A helical protein surface that mixes greasy side chains with charged ones poses a double problem. A partner must cover the nonpolar groups closely enough to exclude water, while giving any charge it buries something in return for the water lost. Avd, a bacterial protein of diversity-generating retroelements, presents such a surface, with leucine, isoleucine and aromatic rings lying among lysines, arginines and carboxylates. The binder considered here is an 81-residue minibinder that approaches it with two helices.

The target sequence is: MKESPIFVKTYDYTKWLLEHTIKFPKSQRFVMAKRVEEAALNFHDLLLLAVKEDKDKKAVLNQASFELERLKHYMRLCKDLNIISLNQYEFSSKEIVGIGRLLGGWLKKLQ

The starting binder is: MSEEERRAERHFRLHRRRREIFRELDREARALVRRLRALEAELAARGGGDAPELQREIDEVLDRLAEIHDRFTREILRRLQ

Computed backbone of the complex, before any changes:
């Protein structure tokens, strides 16, 4: 769906994320890398489910918002633990805020 | 089939394959993650005593886990190209 900005941004962010988690220290691959990867994949799953869901679309998108907040907190931890650089954290924060704004717009249309 | 429908169908197919690969990673890594946690618990129980063999075992498990994660992540990235 080329004209769905939230899916384009989510796809691009997930690609960026995986390009960086592959560089995480070995001790963090099954701790922090897995946590941020799972949050991003769960968020994407919930967006796809919301497209198909008629009755519970708002509840699904609210759960997607929770997964996005989890991702935000884990990326902050990655920065605090020096797993990612400040520049990488700032990029990630800007992208997560942009995706959150699109999600907020989608939720408003459901009212 | 329109271009938008072809993009959407490809997008759903790729995402489903990513989830399958992620589940395969979890299955392959499960025993190693359990072993890692047991080794870390044993190291903590020794309270900072000298445990070079235990530390070596932890490093070996971490190396194997990193190889699995690398393979999983590279496969997903390849499909995103």

All structures and binding outcomes described here are computational estimates, and none has been measured. Each mutant is made from the best binder so far, the running best, and compared with it.

Leu80Met alters the end of the binder's second helix, where leucine lies against the target's Tyr11 and Lys15 and hydrogen-bonds to Tyr11 through its backbone. Judged against the starting binder, the mutation is predicted to improve binding. Methionine keeps these contacts and also reaches the target's Thr14, probably because its unbranched, flexible chain can extend farther along the surface. This mutant becomes the running best.

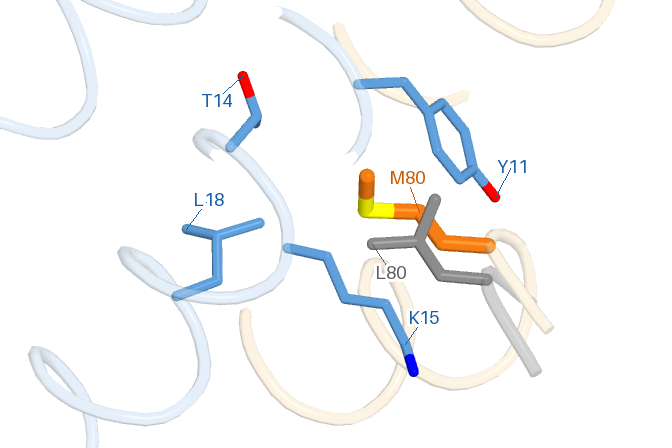
Leu80Met beside the target's Tyr11, Thr14, Lys15 and Leu18, with the old side chain in gray, the new one in orange and target residues in blue. Dashes in these pictures mark polar contacts in a single prediction; only those that persist from model to model count as bonds in the text.

Asp63Glu lengthens a second-helix side chain that rests against the target's Lys26 and forms a salt bridge with it. There is reason to expect much weaker binding. Glutamate finds no lasting partner, the binder shifts, and its distant His15 and Arg19 lose packing on the target's Leu41. Since the charge is unchanged, the extra methylene presumably spoils the geometry of the ion pair. Asp63 stays.

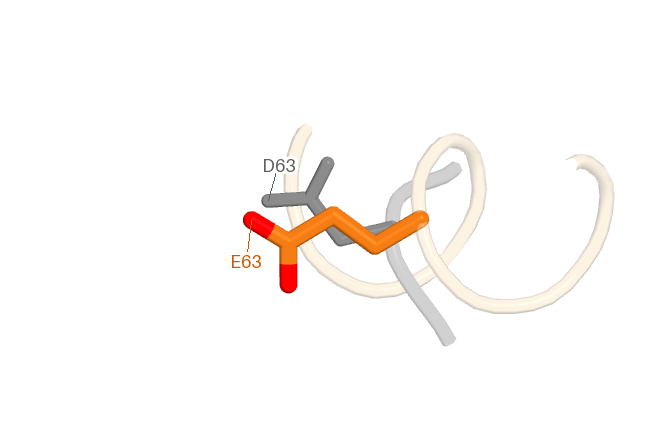
Asp63Glu, with the old binder laid onto the new pose and no target residue near enough to draw.

Thr73Ser removes a methyl group from a second-helix residue that packs against the target's Leu18 and Ile22. For this mutant, we'd expect binding to be weaker than the running best's. Serine only grazes the target's Ile22 and Glu37 and no longer meets Leu18, which suggests that the methyl fills useful space between the two aliphatic side chains. Threonine is retained.

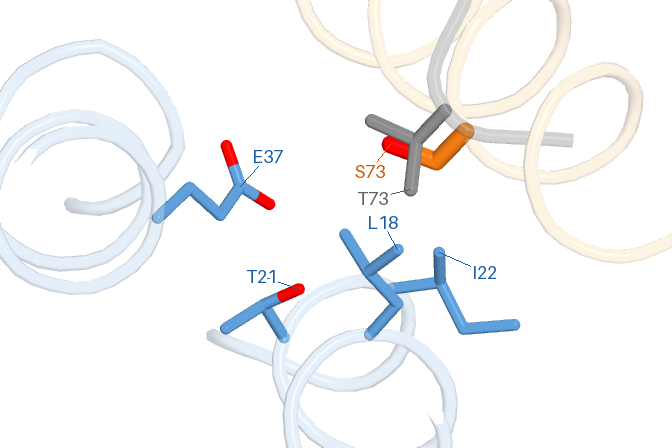
Thr73Ser among the target's Leu18, Thr21, Ile22 and Glu37.

Asp63Gln replaces the carboxylate paired with the target's Lys26 by a longer, neutral amide. On the prediction, this mutant may well bind less tightly than the running best. The binder adopts a different pose, in which glutamine merely brushes the target's Arg35. Both longer replacements lose the lysine, charged or not, so aspartate's short reach seems to matter, and it is kept.

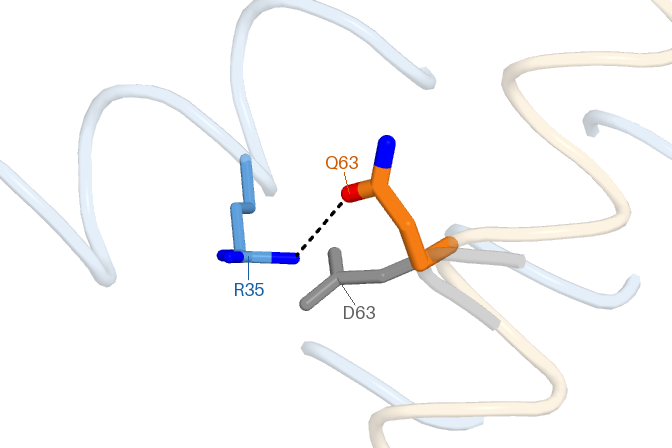
Asp63Gln near the target's Arg35, with the old binder laid onto the new pose.

Glu4Leu + His11Leu + Leu62Met changes both helices. In the first, Glu4 has no steady target contact and His11 skims the target's Leu48; in the second, Leu62 lies on the target's Lys26 and Ser27. Judged against the running best, the combination confers greatly diminished predicted binding. No reliable placement of the binder emerges, so there are no contacts to explain the loss or single out a mutation. All three are discarded.

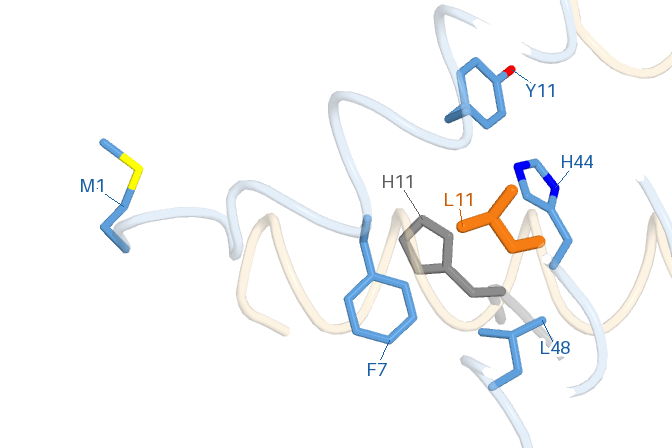
His11Leu, from the triple mutant, with the target's Met1, Phe7, Tyr11, His44 and Leu48.

Leu25Val shortens a first-helix side chain that packs against the target's Phe30, a loop residue. There is reason to expect that this weakens binding. Valine still touches the ring, but the binder's His69 loses its hydrogen bond to the target's Arg29. A shorter, β-branched residue may support this loop less well, and it is also a poorer helix former. Leucine remains.

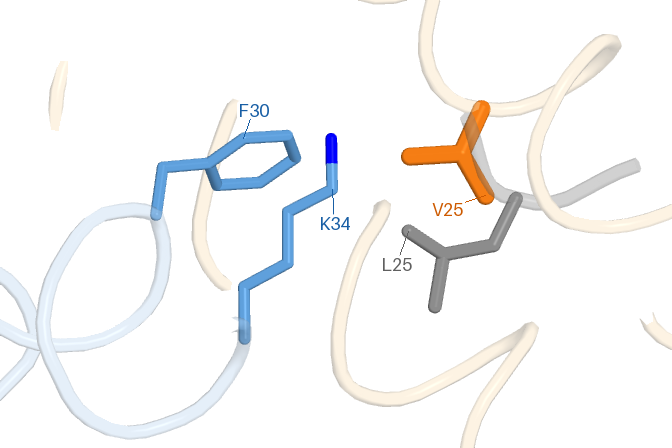
Leu25Val beside the target's Phe30 and Lys34.

Ala66Trp puts the largest side chain where a second-helix alanine sits against the target's Lys26 and Arg29, its backbone hydrogen-bonded to the arginine. We'd expect binding far weaker than the running best's. Tryptophan touches both residues, but the backbone bond disappears, as does the packing of the binder's Gln62-position leucine on the target's Ser27 and of His69 on the target's Phe30. The indole probably props apart surfaces that need to lie close. New contacts, including a salt bridge from the binder's Asp70 to Arg29, do not compensate, and alanine stays.

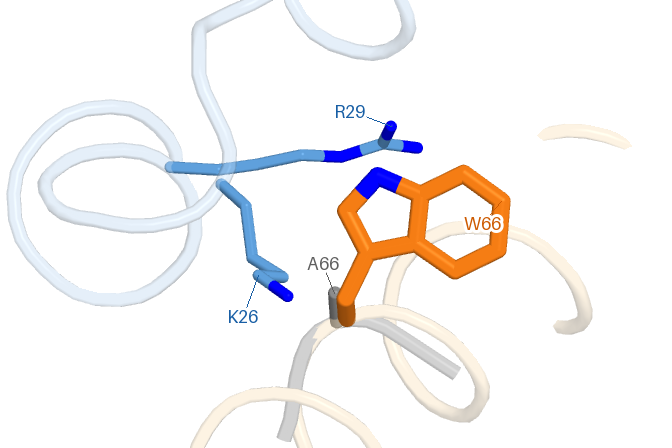
Ala66Trp against the target's Lys26 and Arg29.

His11Asn + Phe22Tyr + Leu25Asn alters three first-helix residues. His11 lightly touches the target's Leu48, Phe22 packs on its Glu37 and Leu41, and Leu25 meets its Phe30. In the model, this mutant may well bind less tightly than the running best. Asn11 remains marginal, while Tyr22 and Asn25 have no steady hold on the target. The binder's Asp70 pairs with the target's Arg29, but His69 loses its hydrogen bond there. Lost nonpolar packing is a plausible cause, though the mutations cannot be weighed separately. None is kept.

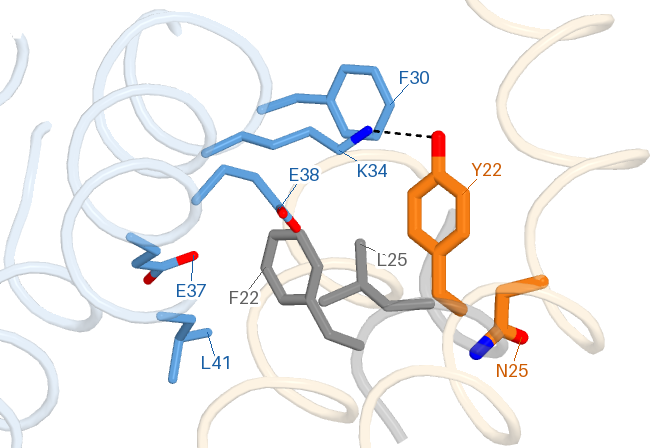
Phe22Tyr + Leu25Asn with the target's Phe30, Lys34, Glu37, Glu38 and Leu41.

Arg19Ile replaces a first-helix arginine that packs on the target's Leu41 and Asp45, hydrogen-bonds to its Asn42 and forms a salt bridge with Asp45. Judged against the running best, the mutation is predicted to diminish binding sharply. The model yields no trustworthy complex. Isoleucine offers neither charge nor hydrogen-bond donors, so it likely leaves this acidic patch unsatisfied. Arginine is retained.

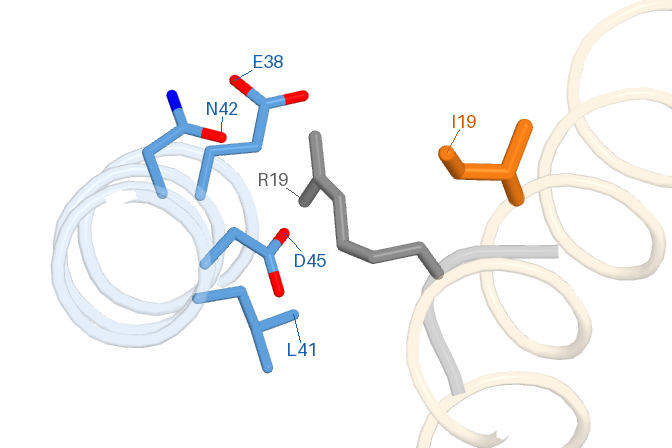
Arg19Ile with the target's Glu38, Leu41, Asn42 and Asp45.

Phe12Tyr + Arg19Pro + Leu62Glu changes the binder's phenylalanine on the target's Leu48, that same arginine at Asn42 and Asp45, and the leucine on Lys26 and Ser27. There is reason to expect much weaker binding. Again the binder has no dependable position. Losing the arginine could be enough, given Arg19Ile, but the other two mutations are not tested alone. The set is dropped.

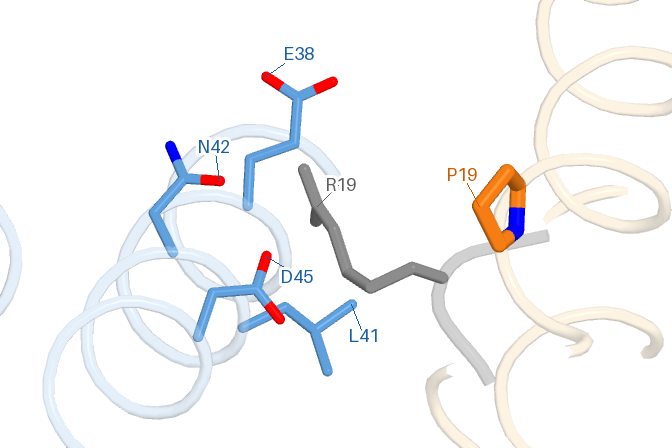
Arg19Pro, with the triple mutant laid onto the earlier design's pose, beside the target's Glu38, Leu41, Asn42 and Asp45.

Arg18Tyr exchanges a first-helix arginine, in only glancing contact with the target's Tyr11 and His44, for an aromatic ring. For this mutant, we'd expect binding to be stronger than the running best's. Tyrosine itself just brushes the target's Tyr11, while elsewhere the binder's Asp70 gains a salt bridge to the target's Arg29. That bridge also appears in weaker mutants, so the contacts do not readily explain the gain. Arg18Tyr joins the running best.

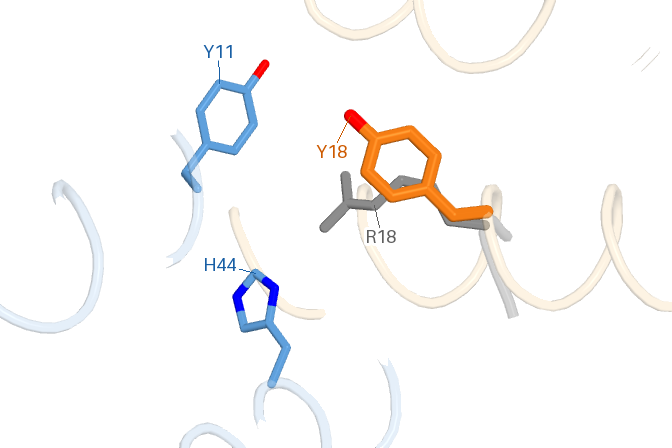
Arg18Tyr near the target's Tyr11 and His44.

Arg19Pro, now on its own, removes the hydrogen bond to the target's Asn42 and the salt bridge to its Asp45. Taken alone, it may well bind far less tightly than the running best, the model suggests. Proline makes no steady contact, the pose shifts, and the binder's His11, Phe12 and His15 lose packing on the target's Phe7, Leu48 and Leu41, respectively. Proline can distort a helix, but isoleucine also fares badly here, so the missing guanidinium is the likely common cause. Arg19 stays.

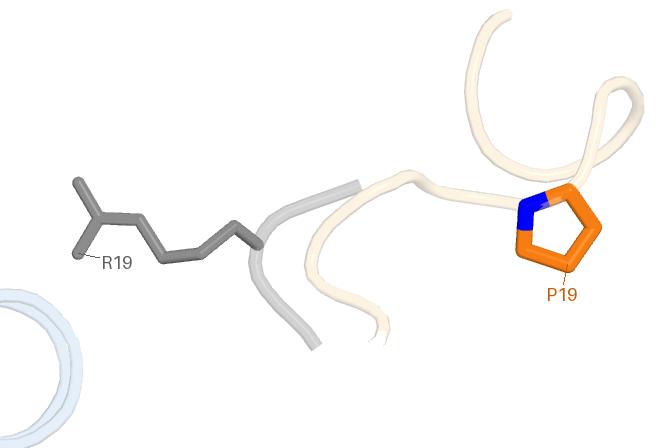
Arg19Pro, with the old binder laid onto the new pose and no target residue within drawing range.

Ala8Leu enlarges a residue early in the first helix that has no steady contact with the target. Judged against the running best, it confers improved predicted binding. Leucine reaches the target's Phe7, apparently burying nonpolar surface that alanine is too short to cover. The mutation is carried forward.

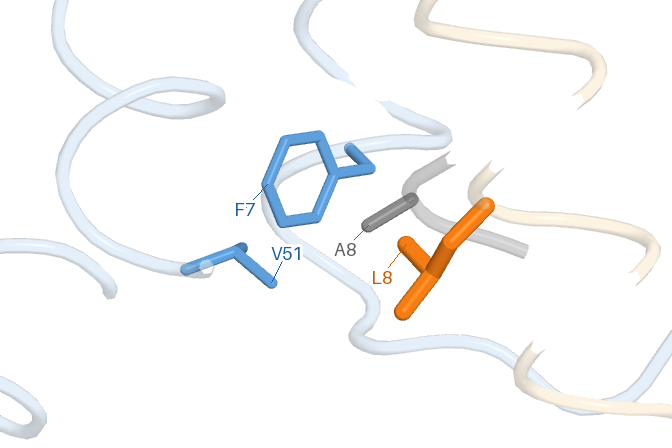
Ala8Leu beside the target's Phe7 and Val51.

Arg7Glu + Phe22Thr + Leu62Gln changes an arginine that grazes the target's Glu3, the phenylalanine on its Glu37 and Leu41, and the leucine on its Lys26 and Ser27. There is reason to expect that together they strengthen binding. Glu7 lightly touches the target's Ser4 and Val8, Thr22 keeps only slight contact with Leu41, and Gln62 packs where leucine did. The binder's Arg37 gains a hydrogen bond to the backbone of the target's Phe30. Glutamine may suit its polar neighbors, but no one mutation can be credited. All three enter the running best.

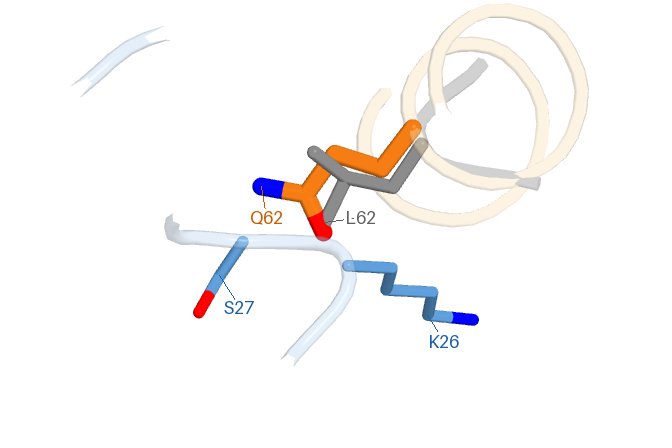
Leu62Gln, from the triple mutant, against the target's Lys26 and Ser27.

Arg74Glu reverses the charge of a second-helix residue that packs against the target's Ile22. We'd expect binding to be weaker than the running best's. Glutamate hardly reaches the isoleucine. Other binder residues take up that contact, but the binder's Arg37, Asp59 and His69 lose polar links to the target's Phe30, Lys26 and Arg29, respectively. Arginine's long aliphatic stem may help seat the helix, and it is kept.

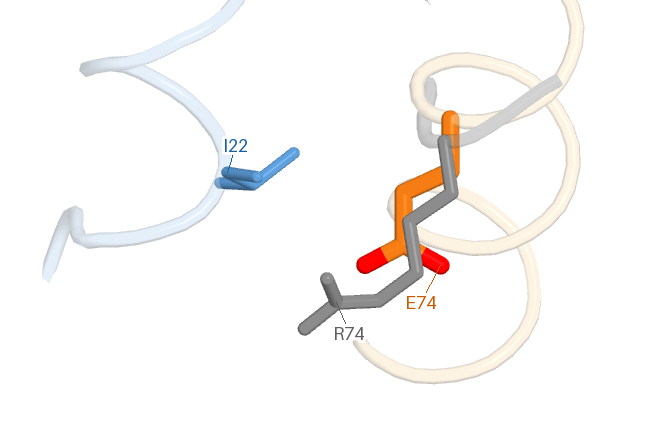
Arg74Glu beside the target's Ile22.

His15Ala truncates a first-helix residue that packs on the target's Leu41, His44, Asp45 and Leu48 and hydrogen-bonds to Asp45. By prediction, this mutant may well bind about as tightly as the running best. Alanine retains only faint contact with His44, Asp45 and Leu48, so the lost interactions do not account for the result. Perhaps the cost of desolvating histidine offsets much of its contribution. The running best is unchanged.

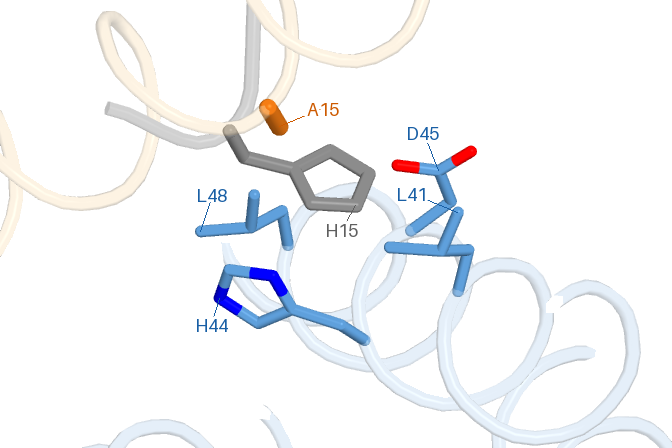
His15Ala facing the target's Leu41, His44, Asp45 and Leu48.

Leu25Arg places a long, charged side chain where leucine packs on the target's Phe30. Judged against the running best, it confers essentially no change in predicted binding. Arginine still covers the ring and forms a salt bridge with the target's Glu37, but it also approaches the like-charged Lys34, and the binder's Arg37 and His69 lose hydrogen bonds to this region. Gains and losses seem to cancel. Set beside valine and asparagine, arginine suggests that length matters here. Leu25 remains.

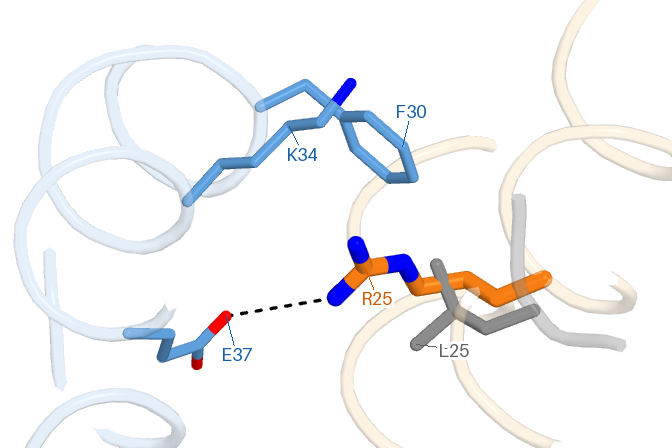
Leu25Arg among the target's Phe30, Lys34 and Glu37.

Leu14Val shortens a first-helix residue lying against the target's Tyr11. There is reason to expect binding that is neither stronger nor weaker. Valine only skims the ring, while the binder's Leu77 picks up contact with the target's Lys15. The leucine's contact may be modest or easily offset, and the mutation is not adopted.

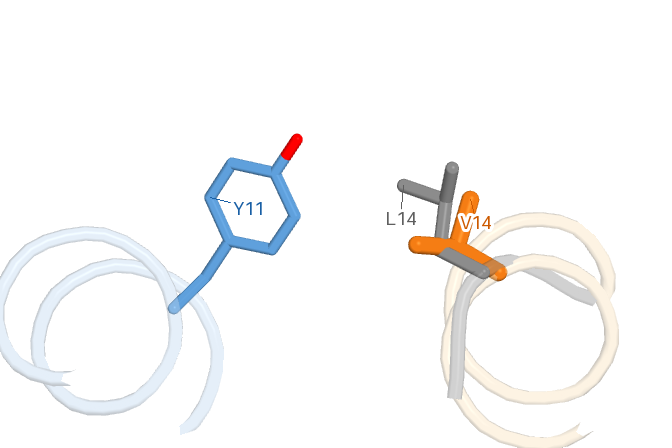
Leu14Val beside the target's Tyr11.

The best design overall is therefore Arg7Glu + Ala8Leu + Arg18Tyr + Phe22Thr + Leu62Gln + Leu80Met. It is predicted to bind far better than the starting binder, with a confidently modelled interface in which its Tyr18 packs on the target's Thr14, Leu18 and Leu41.

Its sequence is: MSEEERELERHFRLHRRYREITRELDREARALVRRLRALEAELAARGGGDAPELQREIDEVQDRLAEIHDRFTREILRRMQ

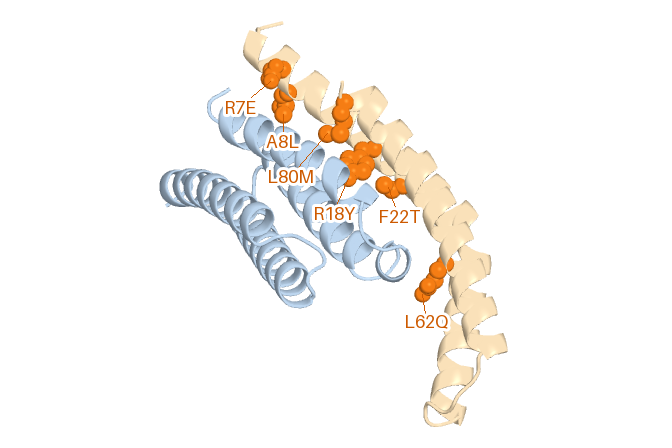
The final complex, with the target in pale blue, the binder in pale orange and side chains that differ from the start as orange spheres.

The predictions favor a binder with precisely placed charges: Arg19 facing the target's Glu38, Asn42 and Asp45, and the short Asp63 paired with its Lys26. Around these they favor fitted packing, with Leu8 on the target's Phe7, Tyr18 near its Leu18 and Leu41, Met80 along its Tyr11, Thr14 and Lys15, and the methyl of Thr73 and stem of Arg74 on its Ile22. Binder position 25 appears to need a side chain long enough to cover the target's Phe30, and position 66 a small one that lets the helix approach the target's Arg29. The binder's His69 also bonds to that arginine and to the target's Glu37, although it is never mutated here. Binder positions 14 and 15 tolerate the smaller residues tried, and the best design carries polar residues at 22 and 62. The predictions argue against removing Arg19, lengthening Asp63, crowding position 66, shortening Leu25 or Thr73, and placing glutamate at position 74.